# Heavy and light chain substitutions in an Fv against an SCP2 domain-containing protein

Target, an SCP2 domain-containing protein from Actinomycetes (possibly one domain of it): MTPAVLRDLVNADEALVRRGRLVRGTVRIDVGGERWYLTIEQGRIAEAGTEVPGGAQTRLSLSAGQEEWDAFWEAEPRPGHHDLMALLRRRVLTVEGDTHLFMSHLRYIKDVLEKPRSVATRRIPS

Starting antibody Fv: VH: EVQLVESGAEVKKPGSSVKVSCMASGGKIEHHVNSWVRQAPGQGLEWMGGIFPFLDDTNYAQKFQGRVTITADASTSTVYMELSSLRSEDTAVYYCARGLSTKVIRGVAGPLGVWGQGTTVTVSS VL: QSALTQPASLSGSPGQSITISCSGSSSDFGGDADFSWYQQHPGKAPKLIIYDNTKRPSGVSDRLSGSKSGTTASLTISGLQAEDEADYYCSSEDSSNRRVFGGGTKLTVL

This is the structural model for those sequences.
Amino acid sequence: MTPAVLRDLVNADEALVRRGRLVRGTVRIDVGGERWYLTIEQGRIAEAGTEVPGGAQTRLSLSAGQEEWDAFWEAEPRPGHHDLMALLRRRVLTVEGDTHLFMSHLRYIKDVLEKPRSVATRRIPS
Amino acid sequence: EVQLVESGAEVKKPGSSVKVSCMASGGKIEHHVNSWVRQAPGQGLEWMGGIFPFLDDTNYAQKFQGRVTITADASTSTVYMELSSLRSEDTAVYYCARGLSTKVIRGVAGPLGVWGQGTTVTVSS
Amino acid sequence: QSALTQPASLSGSPGQSITISCSGSSSDFGGDADFSWYQQHPGKAPKLIIYDNTKRPSGVSDRLSGSKSGTTASLTISGLQAEDEADYYCSSEDSSNRRVFGGGTKLTVL
């Protein structure tokens, strides 16, 4: 999973883009040691990458370890790994910055961050 | 700018319960950590517990586990603390406090930025 | 007894600097604990003066500064004034995500 793939998955879902029509600004996702920057314009991800976007302050960051994101992005994640709120209650996710943006647009942010599940490889028992 | 206004003083008998209210003058209470801290006469501050409704997260100090219940009613912007099985050593001022809301989502134990005026609860036979 | 230890009282003269210590164990708070400090004047509610070890809320004088080394936090008040006479409490979140207050320090300005 890369920021560019996430952008394409989100932007291909027009219902999701409309749900986020009031969301704008740059959001940082810390995936272990790697930083993803998503510049959102009215729900559409205009830029996605690992480089700090020019001229814009990051409004919000969501940080968790690689292993927590790996578990969260499984096609069928286990209880406690399935929902951003569970990650917050377990203290393995930190949300920092414009927390009003996060709390007011929680459904949109959840749906964006769950998009990697749509291309996750299902583990098949041997 | 946000003010926390607590309910009035109470006099209680041992073995009874008390329920103190804390009404916020602004902001959605569900988006904030809401805590209760007490102070017995001449004593220090003692955290009792808190609630963060957005996370559905409630925690209590071990000393009060089983006797304290903290709840929130978003429709009235009011947080409640109920303490049961009262004893004379529960005589104290009970403060509600609001956690810092601006930069980090933390659990119910975050730093306490805004405080109510305090509610005196006296437990006497 | 609180898991955070403060001196019970301290005194200083106007214009002096004074430092209030606050010590906890790494088993109770860990090496990355964040400390906050509260000032309480007689008959008043506590007021947050330092959070996240070193940060001041808006409206708190820059004469007040916080620092941390391991699980020991310090509050320094420079240029002591009469209005600094109050009770001071340190606080941190323990390993069970519960807030703990120190026993408090009564500061007298002589």

The site comprised target helix residues Met85, Leu88, Arg89, Thr99, Phe102, Met103 and Leu106, strand residues Val95 and Glu96, and loop residue Gly97, with neighbors such as Arg91 and His100. The starting Fv engaged it through its heavy-chain CDR loops. Numbering is sequential along each chain rather than following an antibody scheme.

All structures and outcomes here were predicted, and no affinity was measured. Each candidate was built on the incumbent, the best design so far, and compared with it.

## 1. Heavy F54Y

Heavy Phe54, in CDR-H2, lay against target Met85, Phe102, Met103 and Leu106. Modeling suggested that, upon F54Y, the binder lost much of its affinity. No reliable pose emerged, and the starting design remained the incumbent. Tyrosine adds only a hydroxyl, for which this nonpolar patch probably offered no room or hydrogen-bond partner.

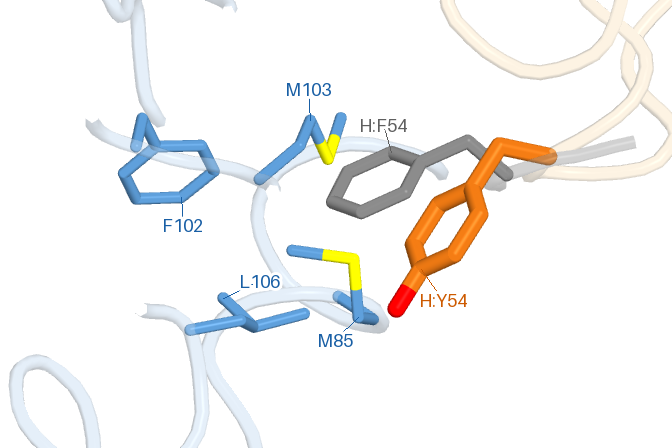
Heavy F54Y with target Met85, Phe102, Met103 and Leu106, showing the old side chain in gray, the new in orange and the target in blue. Here and below, any dashes link polar atoms that lie close in one sampled model; the description keeps to bonds found in a majority of the models.

## 2. Heavy F52L and G107D

Heavy Phe52 (CDR-H2) grazed target Met103, and heavy Gly107 (CDR-H3) grazed target Arg91. Computed against the incumbent, the pair was strongly negative for binding and was dropped. The complex could not be placed with confidence. Such marginal contacts do not explain the loss, though either residue may have supported its loop's shape.

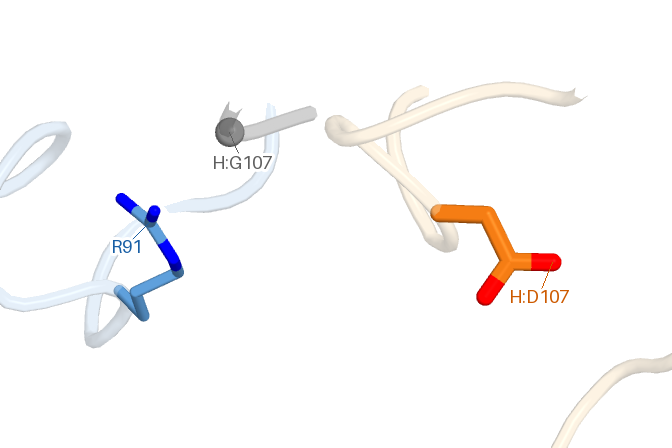
Heavy G107D with target Arg91, the variant laid onto the earlier pose.

## 3. Heavy H31W

Heavy His31, in CDR-H1, rested on target Met103. According to the prediction, H31W made the binder better at holding the target, and this candidate became the incumbent. Trp31 kept Met103 and also reached target His100 and Ser104, while heavy Lys103 settled against target Gly97. The larger ring probably covered helix surface that histidine had left exposed.

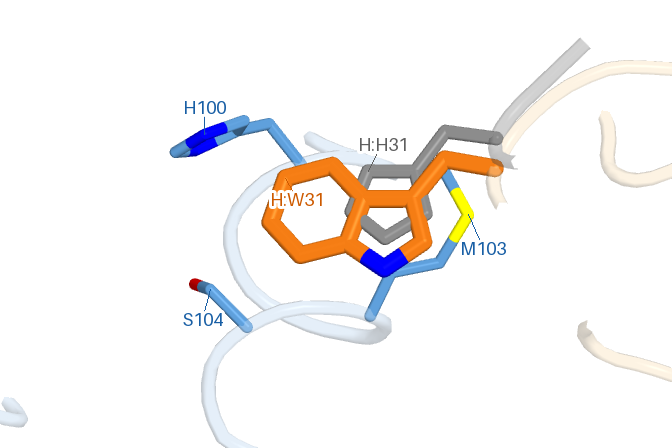
Heavy H31W with target His100, Met103 and Ser104.

## 4. Heavy D56N and K103S

Heavy Asp56 (CDR-H2) brushed target Arg89. Heavy Lys103 (CDR-H3) lay against target Gly97 and shared a backbone-to-backbone hydrogen bond with it. Predicted affinity diminished with this pair, so the incumbent stayed. Asn56 and Ser103 kept the same contacts, which left the decline unexplained. Removing a negative charge near Arg89 was one possible cause.

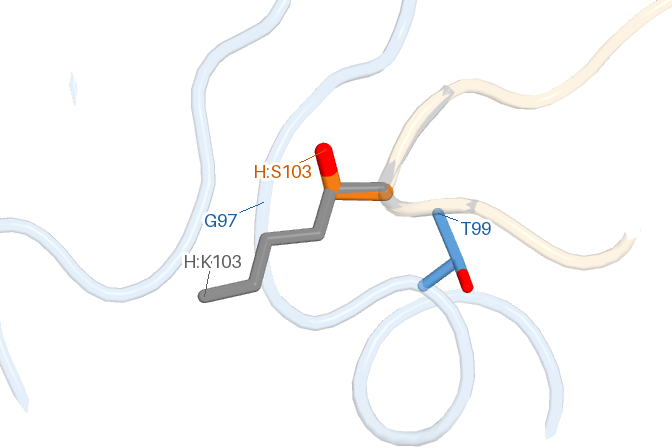
Heavy K103S with target Gly97 and Thr99.

## 5. Heavy F54L and I105Y

Heavy Phe54 occupied the patch around target Phe102. Heavy Ile105 (CDR-H3) nestled among target Leu88, Val95, Thr99, Phe102 and Met103, its backbone hydrogen-bonded to that of Val95. With both substitutions, the binder was expected to bind far less readily, and neither was kept. No dependable pose was found. Leucine may have underfilled the first patch, or tyrosine crowded the second.

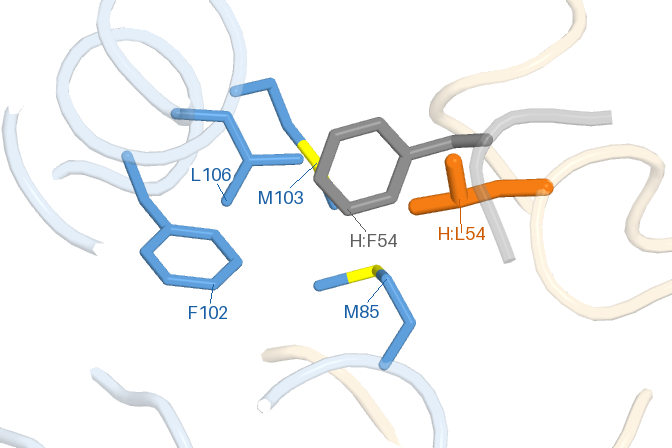
Heavy F54L with target Met85, Phe102, Met103 and Leu106.

## 6. Heavy V33A and I105L

Heavy Val33 (CDR-H1) had no consistent target contact, while heavy Ile105 filled the hydrophobic patch by target Val95. Carrying V33A and I105L, the modeled complex appeared more stable, and it became the incumbent.

Ala33 also stayed clear of the target. Leu105 kept the backbone bond and touched Leu88, Val95 and Phe102, but no longer Thr99 or Met103, so added contact did not explain the gain. Leucine's branching may have fitted better, or alanine may have eased packing within the Fv.

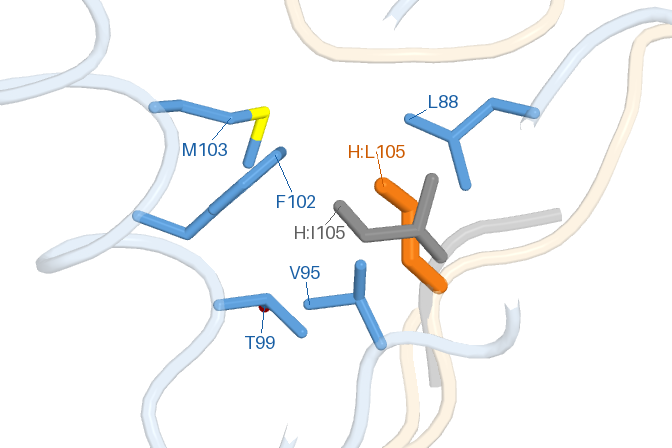
Heavy I105L with target Leu88, Val95, Thr99, Phe102 and Met103.

## 7. Heavy W31I and L105M

Heavy Trp31 covered target His100, Met103 and Ser104, and heavy Leu105 met target Leu88, Val95 and Phe102. Modeling suggested that the binder lost affinity upon these substitutions, and they were discarded.

Ile31 reached only Met103. Met105 kept leucine's contacts and added Thr99 and Met103, while heavy Phe54 lost target Met85. Reduced coverage at position 31 would fit candidate 3, although methionine may have contributed.

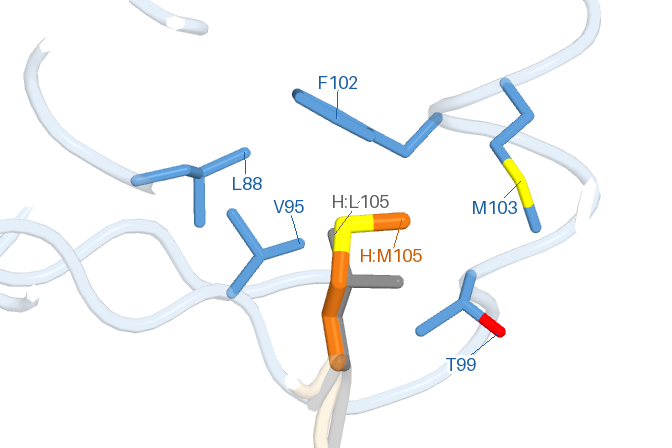
Heavy L105M with target Leu88, Val95, Thr99, Phe102 and Met103.

## 8. Heavy L55V and L105S

Heavy Leu55 (CDR-H2) leaned on target Leu88 and made a backbone hydrogen bond to target Arg89. Heavy Leu105 anchored CDR-H3 at target Val95. The computed outcome was negative for binding, and the incumbent stood.

Val55 only skimmed Met85 and Arg89, and Ser105 held no lasting contact. CDR-H3 shifted: the backbone bond to target Gly97 passed from heavy Lys103 to heavy Thr102, Lys103 replaced heavy Val104 against target Glu96, and heavy Ser101 formed a backbone bond to target Thr99. Both smaller side chains probably left hydrophobic surface uncovered.

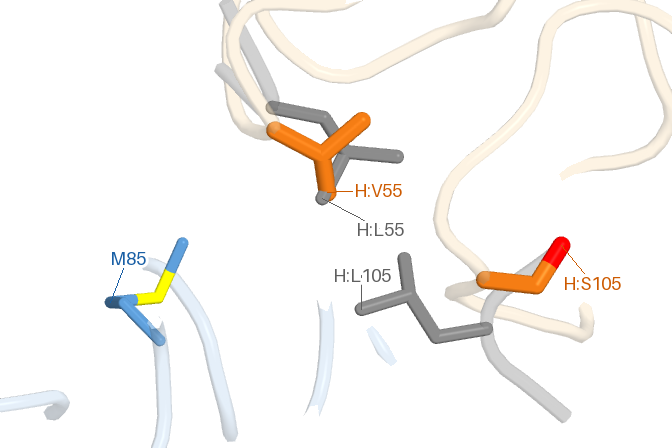
Heavy L105S and L55V with target Met85, the old binder laid onto the new pose.

## 9. Heavy D57E and V104T

Heavy Asp57 (CDR-H2) lay against target Arg89, and heavy Val104 (CDR-H3) against target Glu96. According to the prediction, the pair made the binder better at holding the target, and both were carried forward.

Glu57 formed a salt bridge with target Arg91, plausibly thanks to its extra methylene. Thr104, similar to valine in shape but bearing a hydroxyl, kept the Glu96 contact and added a hydrogen bond to it. Either could have supplied the gain.

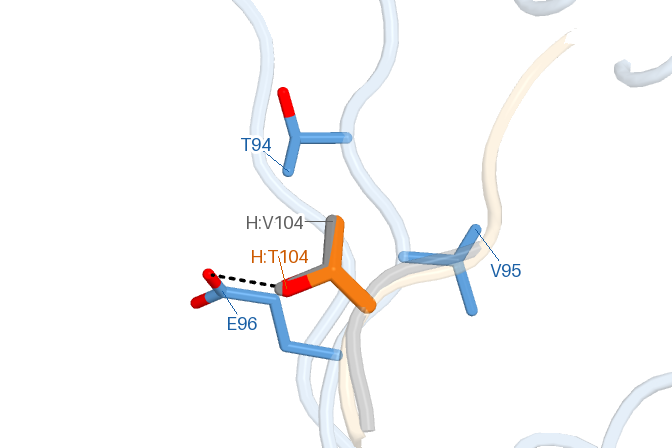
Heavy V104T with target Thr94, Val95 and Glu96.

## 10. Heavy L55V and L105P

Heavy Leu55 and Leu105 both touched target Leu88, and made backbone bonds to target Arg89 and Val95, respectively. Predicted affinity fell far below the incumbent's, and the pair was rejected. No trustworthy pose remained. Since Val55 had still allowed one in candidate 8, proline was the likelier disruptor: its rigid ring and missing amide hydrogen suit strand pairing poorly.

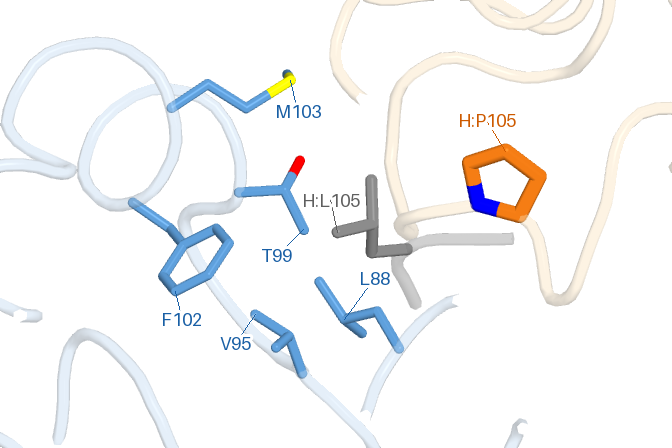
Heavy L105P with target Leu88, Val95, Thr99, Phe102 and Met103, the variant laid onto the earlier pose.

## 11. Heavy E57W and K103Y

Heavy Glu57 was paired with target Arg91, and heavy Lys103 with target Gly97. With these substitutions, the binder was expected to bind much less readily, leaving the incumbent in place.

Tyr103 preserved the Gly97 contacts, but Trp57 lay against Arg89 without a salt bridge. Heavy Phe54 lost target Met85 and Phe102, and heavy Leu55 lost target Leu88. Beyond the missing charge, the added bulk may have displaced CDR-H2.

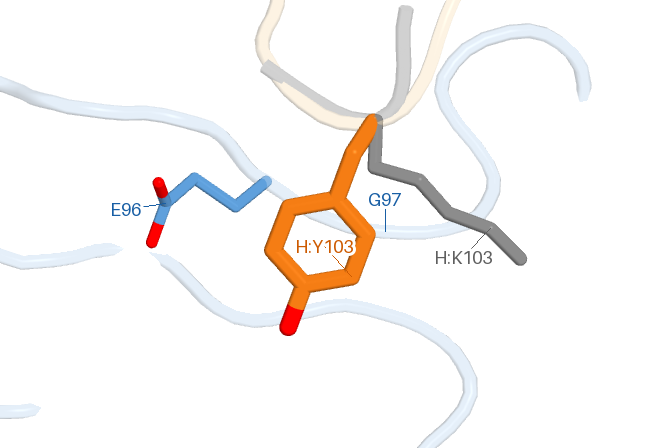
Heavy K103Y with target Glu96 and Gly97.

## 12. Heavy D56T and L105R

Heavy Asp56 lightly touched target Arg89, while heavy Leu105 sat among target Leu88, Val95 and Phe102. Carrying D56T and L105R, the modeled complex appeared far less stable, and neither was adopted. Its pose was unresolved. Arginine would bring a charge into a hydrophobic patch near the target's own arginines, a plausible cause, though D56T was not tested alone.

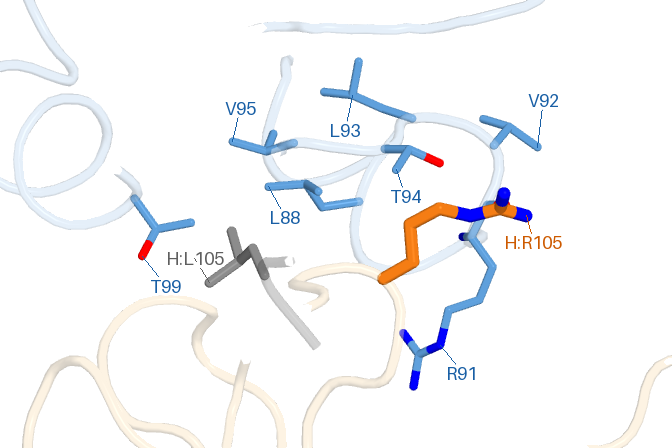
Heavy L105R with target Leu88, Arg91, Val92, Leu93, Thr94, Val95 and Thr99, the variant laid onto the earlier pose.

## 13. Heavy E57Q

Heavy Glu57 held the salt bridge to target Arg91. Modeling suggested that, upon E57Q, the binder lost affinity, so glutamate stayed. Gln57 rested against Arg89 instead. Because glutamine is nearly the same size but neutral, this lone substitution pointed to the value of the charge.

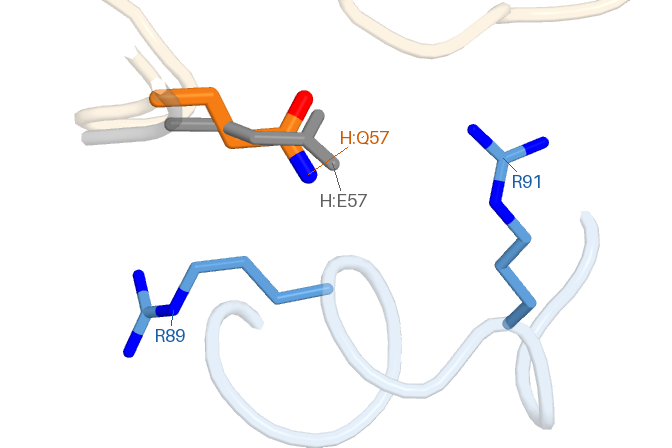
Heavy E57Q with target Arg89 and Arg91.

## 14. Heavy L55I and T102A

Heavy Leu55 contacted target Leu88 and Arg89, and heavy Thr102 (CDR-H3) just reached target Thr99. The computed outcome was positive for binding, making this candidate the incumbent.

Ile55 kept leucine's contacts and added target Met85. Heavy Ala102 and Ser101 each gained a backbone hydrogen bond to Thr99, and heavy Glu57 came against Arg89, while heavy Thr104 lost its hydrogen bond to Glu96. Fuller hydrophobic packing, a better-seated CDR-H3, or both may have helped.

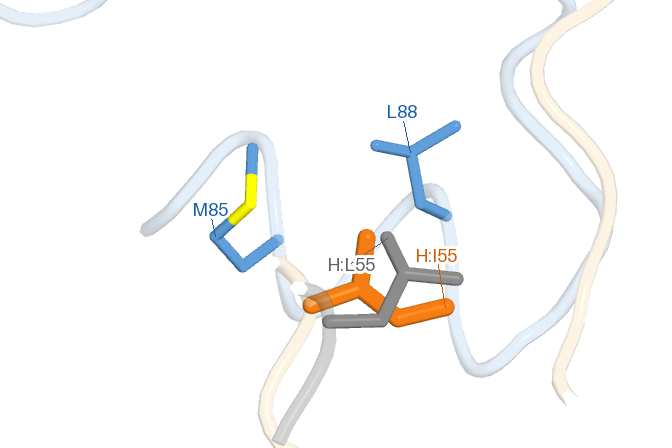
Heavy L55I with target Met85 and Leu88.

## 15. Heavy H32Y

Heavy His32, in CDR-H1, made no persistent target contact. According to the prediction, H32Y left the binder about as good at holding the target, and it was not retained. Tyr32 only grazed target His100, probably too little contact to matter.

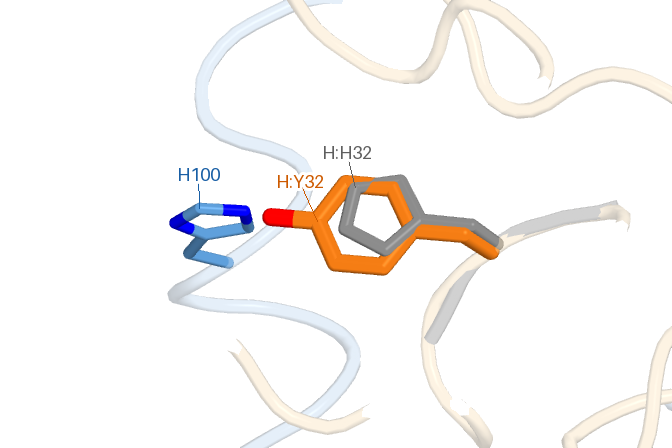
Heavy H32Y with target His100.

## 16. Heavy E57L and light N97D

Heavy Glu57 touched target Arg89 and bridged to target Arg91, which light Asn97 (CDR-L3) also contacted. Predicted affinity diminished versus the incumbent, and the pair was set aside.

Neither Leu57 nor Asp97 maintained contact, so the new light-chain charge did not replace the lost bridge. Heavy Ile55 lost Met85, Leu88 and its Arg89 bond, although heavy Phe52 gained target Met103 and heavy Leu105 gained target Thr99. Losing Glu57 may have loosened CDR-H2, but N97D's share was unknown.

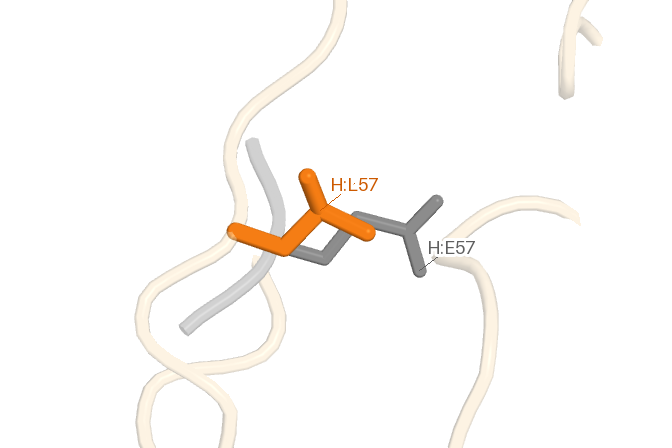
Heavy E57L, the old binder laid onto the new pose, with no target residue close enough to draw.

## The final design

Candidate 14 was the best overall, with a confidently modeled interface and predicted binding far better than the start. It carried heavy H31W, V33A, L55I, D57E, T102A, V104T and I105L, and an unchanged light chain.

Final Fv: VH: EVQLVESGAEVKKPGSSVKVSCMASGGKIEWHANSWVRQAPGQGLEWMGGIFPFIDETNYAQKFQGRVTITADASTSTVYMELSSLRSEDTAVYYCARGLSAKTLRGVAGPLGVWGQGTTVTVSS VL: QSALTQPASLSGSPGQSITISCSGSSSDFGGDADFSWYQQHPGKAPKLIIYDNTKRPSGVSDRLSGSKSGTTASLTISGLQAEDEADYYCSSEDSSNRRVFGGGTKLTVL

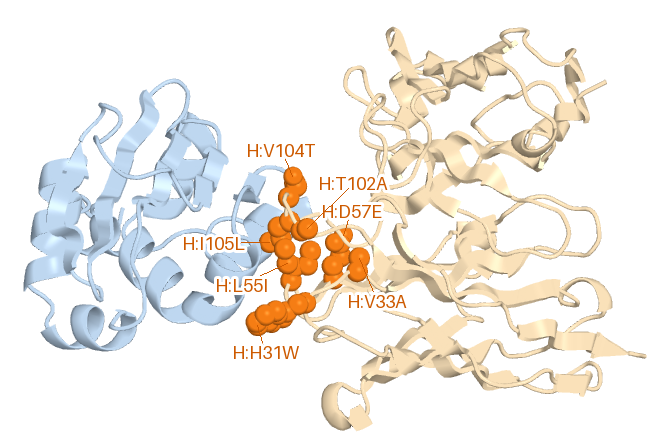
The final complex, with the target in pale blue, the binder in pale orange and side chains differing from the start as orange spheres.

## What the target wants from a binder

The predictions favored a closely fitted hydrophobic center: phenylalanine at heavy 54 against target Met85, Phe102, Met103 and Leu106, isoleucine at heavy 55 against Met85 and Leu88, and leucine at heavy 105 against Leu88, Val95, Phe102 and Met103. Beside it, they favored tryptophan's broad ring at heavy 31, across target His100, Met103 and Ser104.

At the polar edge, they favored a long acidic side chain at heavy 57, facing target Arg91. In the final model, light Glu93 also formed a salt bridge with that arginine, and light Asn97 lay against it. Heavy Ser101, Ala102, Lys103 and Leu105 secured CDR-H3 through backbone bonds to target Thr99, Gly97 and Val95, with heavy Thr104 against Glu96.

The clearest things to avoid were a hydroxyl on the heavy 54 ring and a neutral residue at heavy 57. Candidates with tyrosine, methionine, serine, proline or arginine at heavy 105, or valine at heavy 55, were also predicted to bind less well, though each carried a second substitution.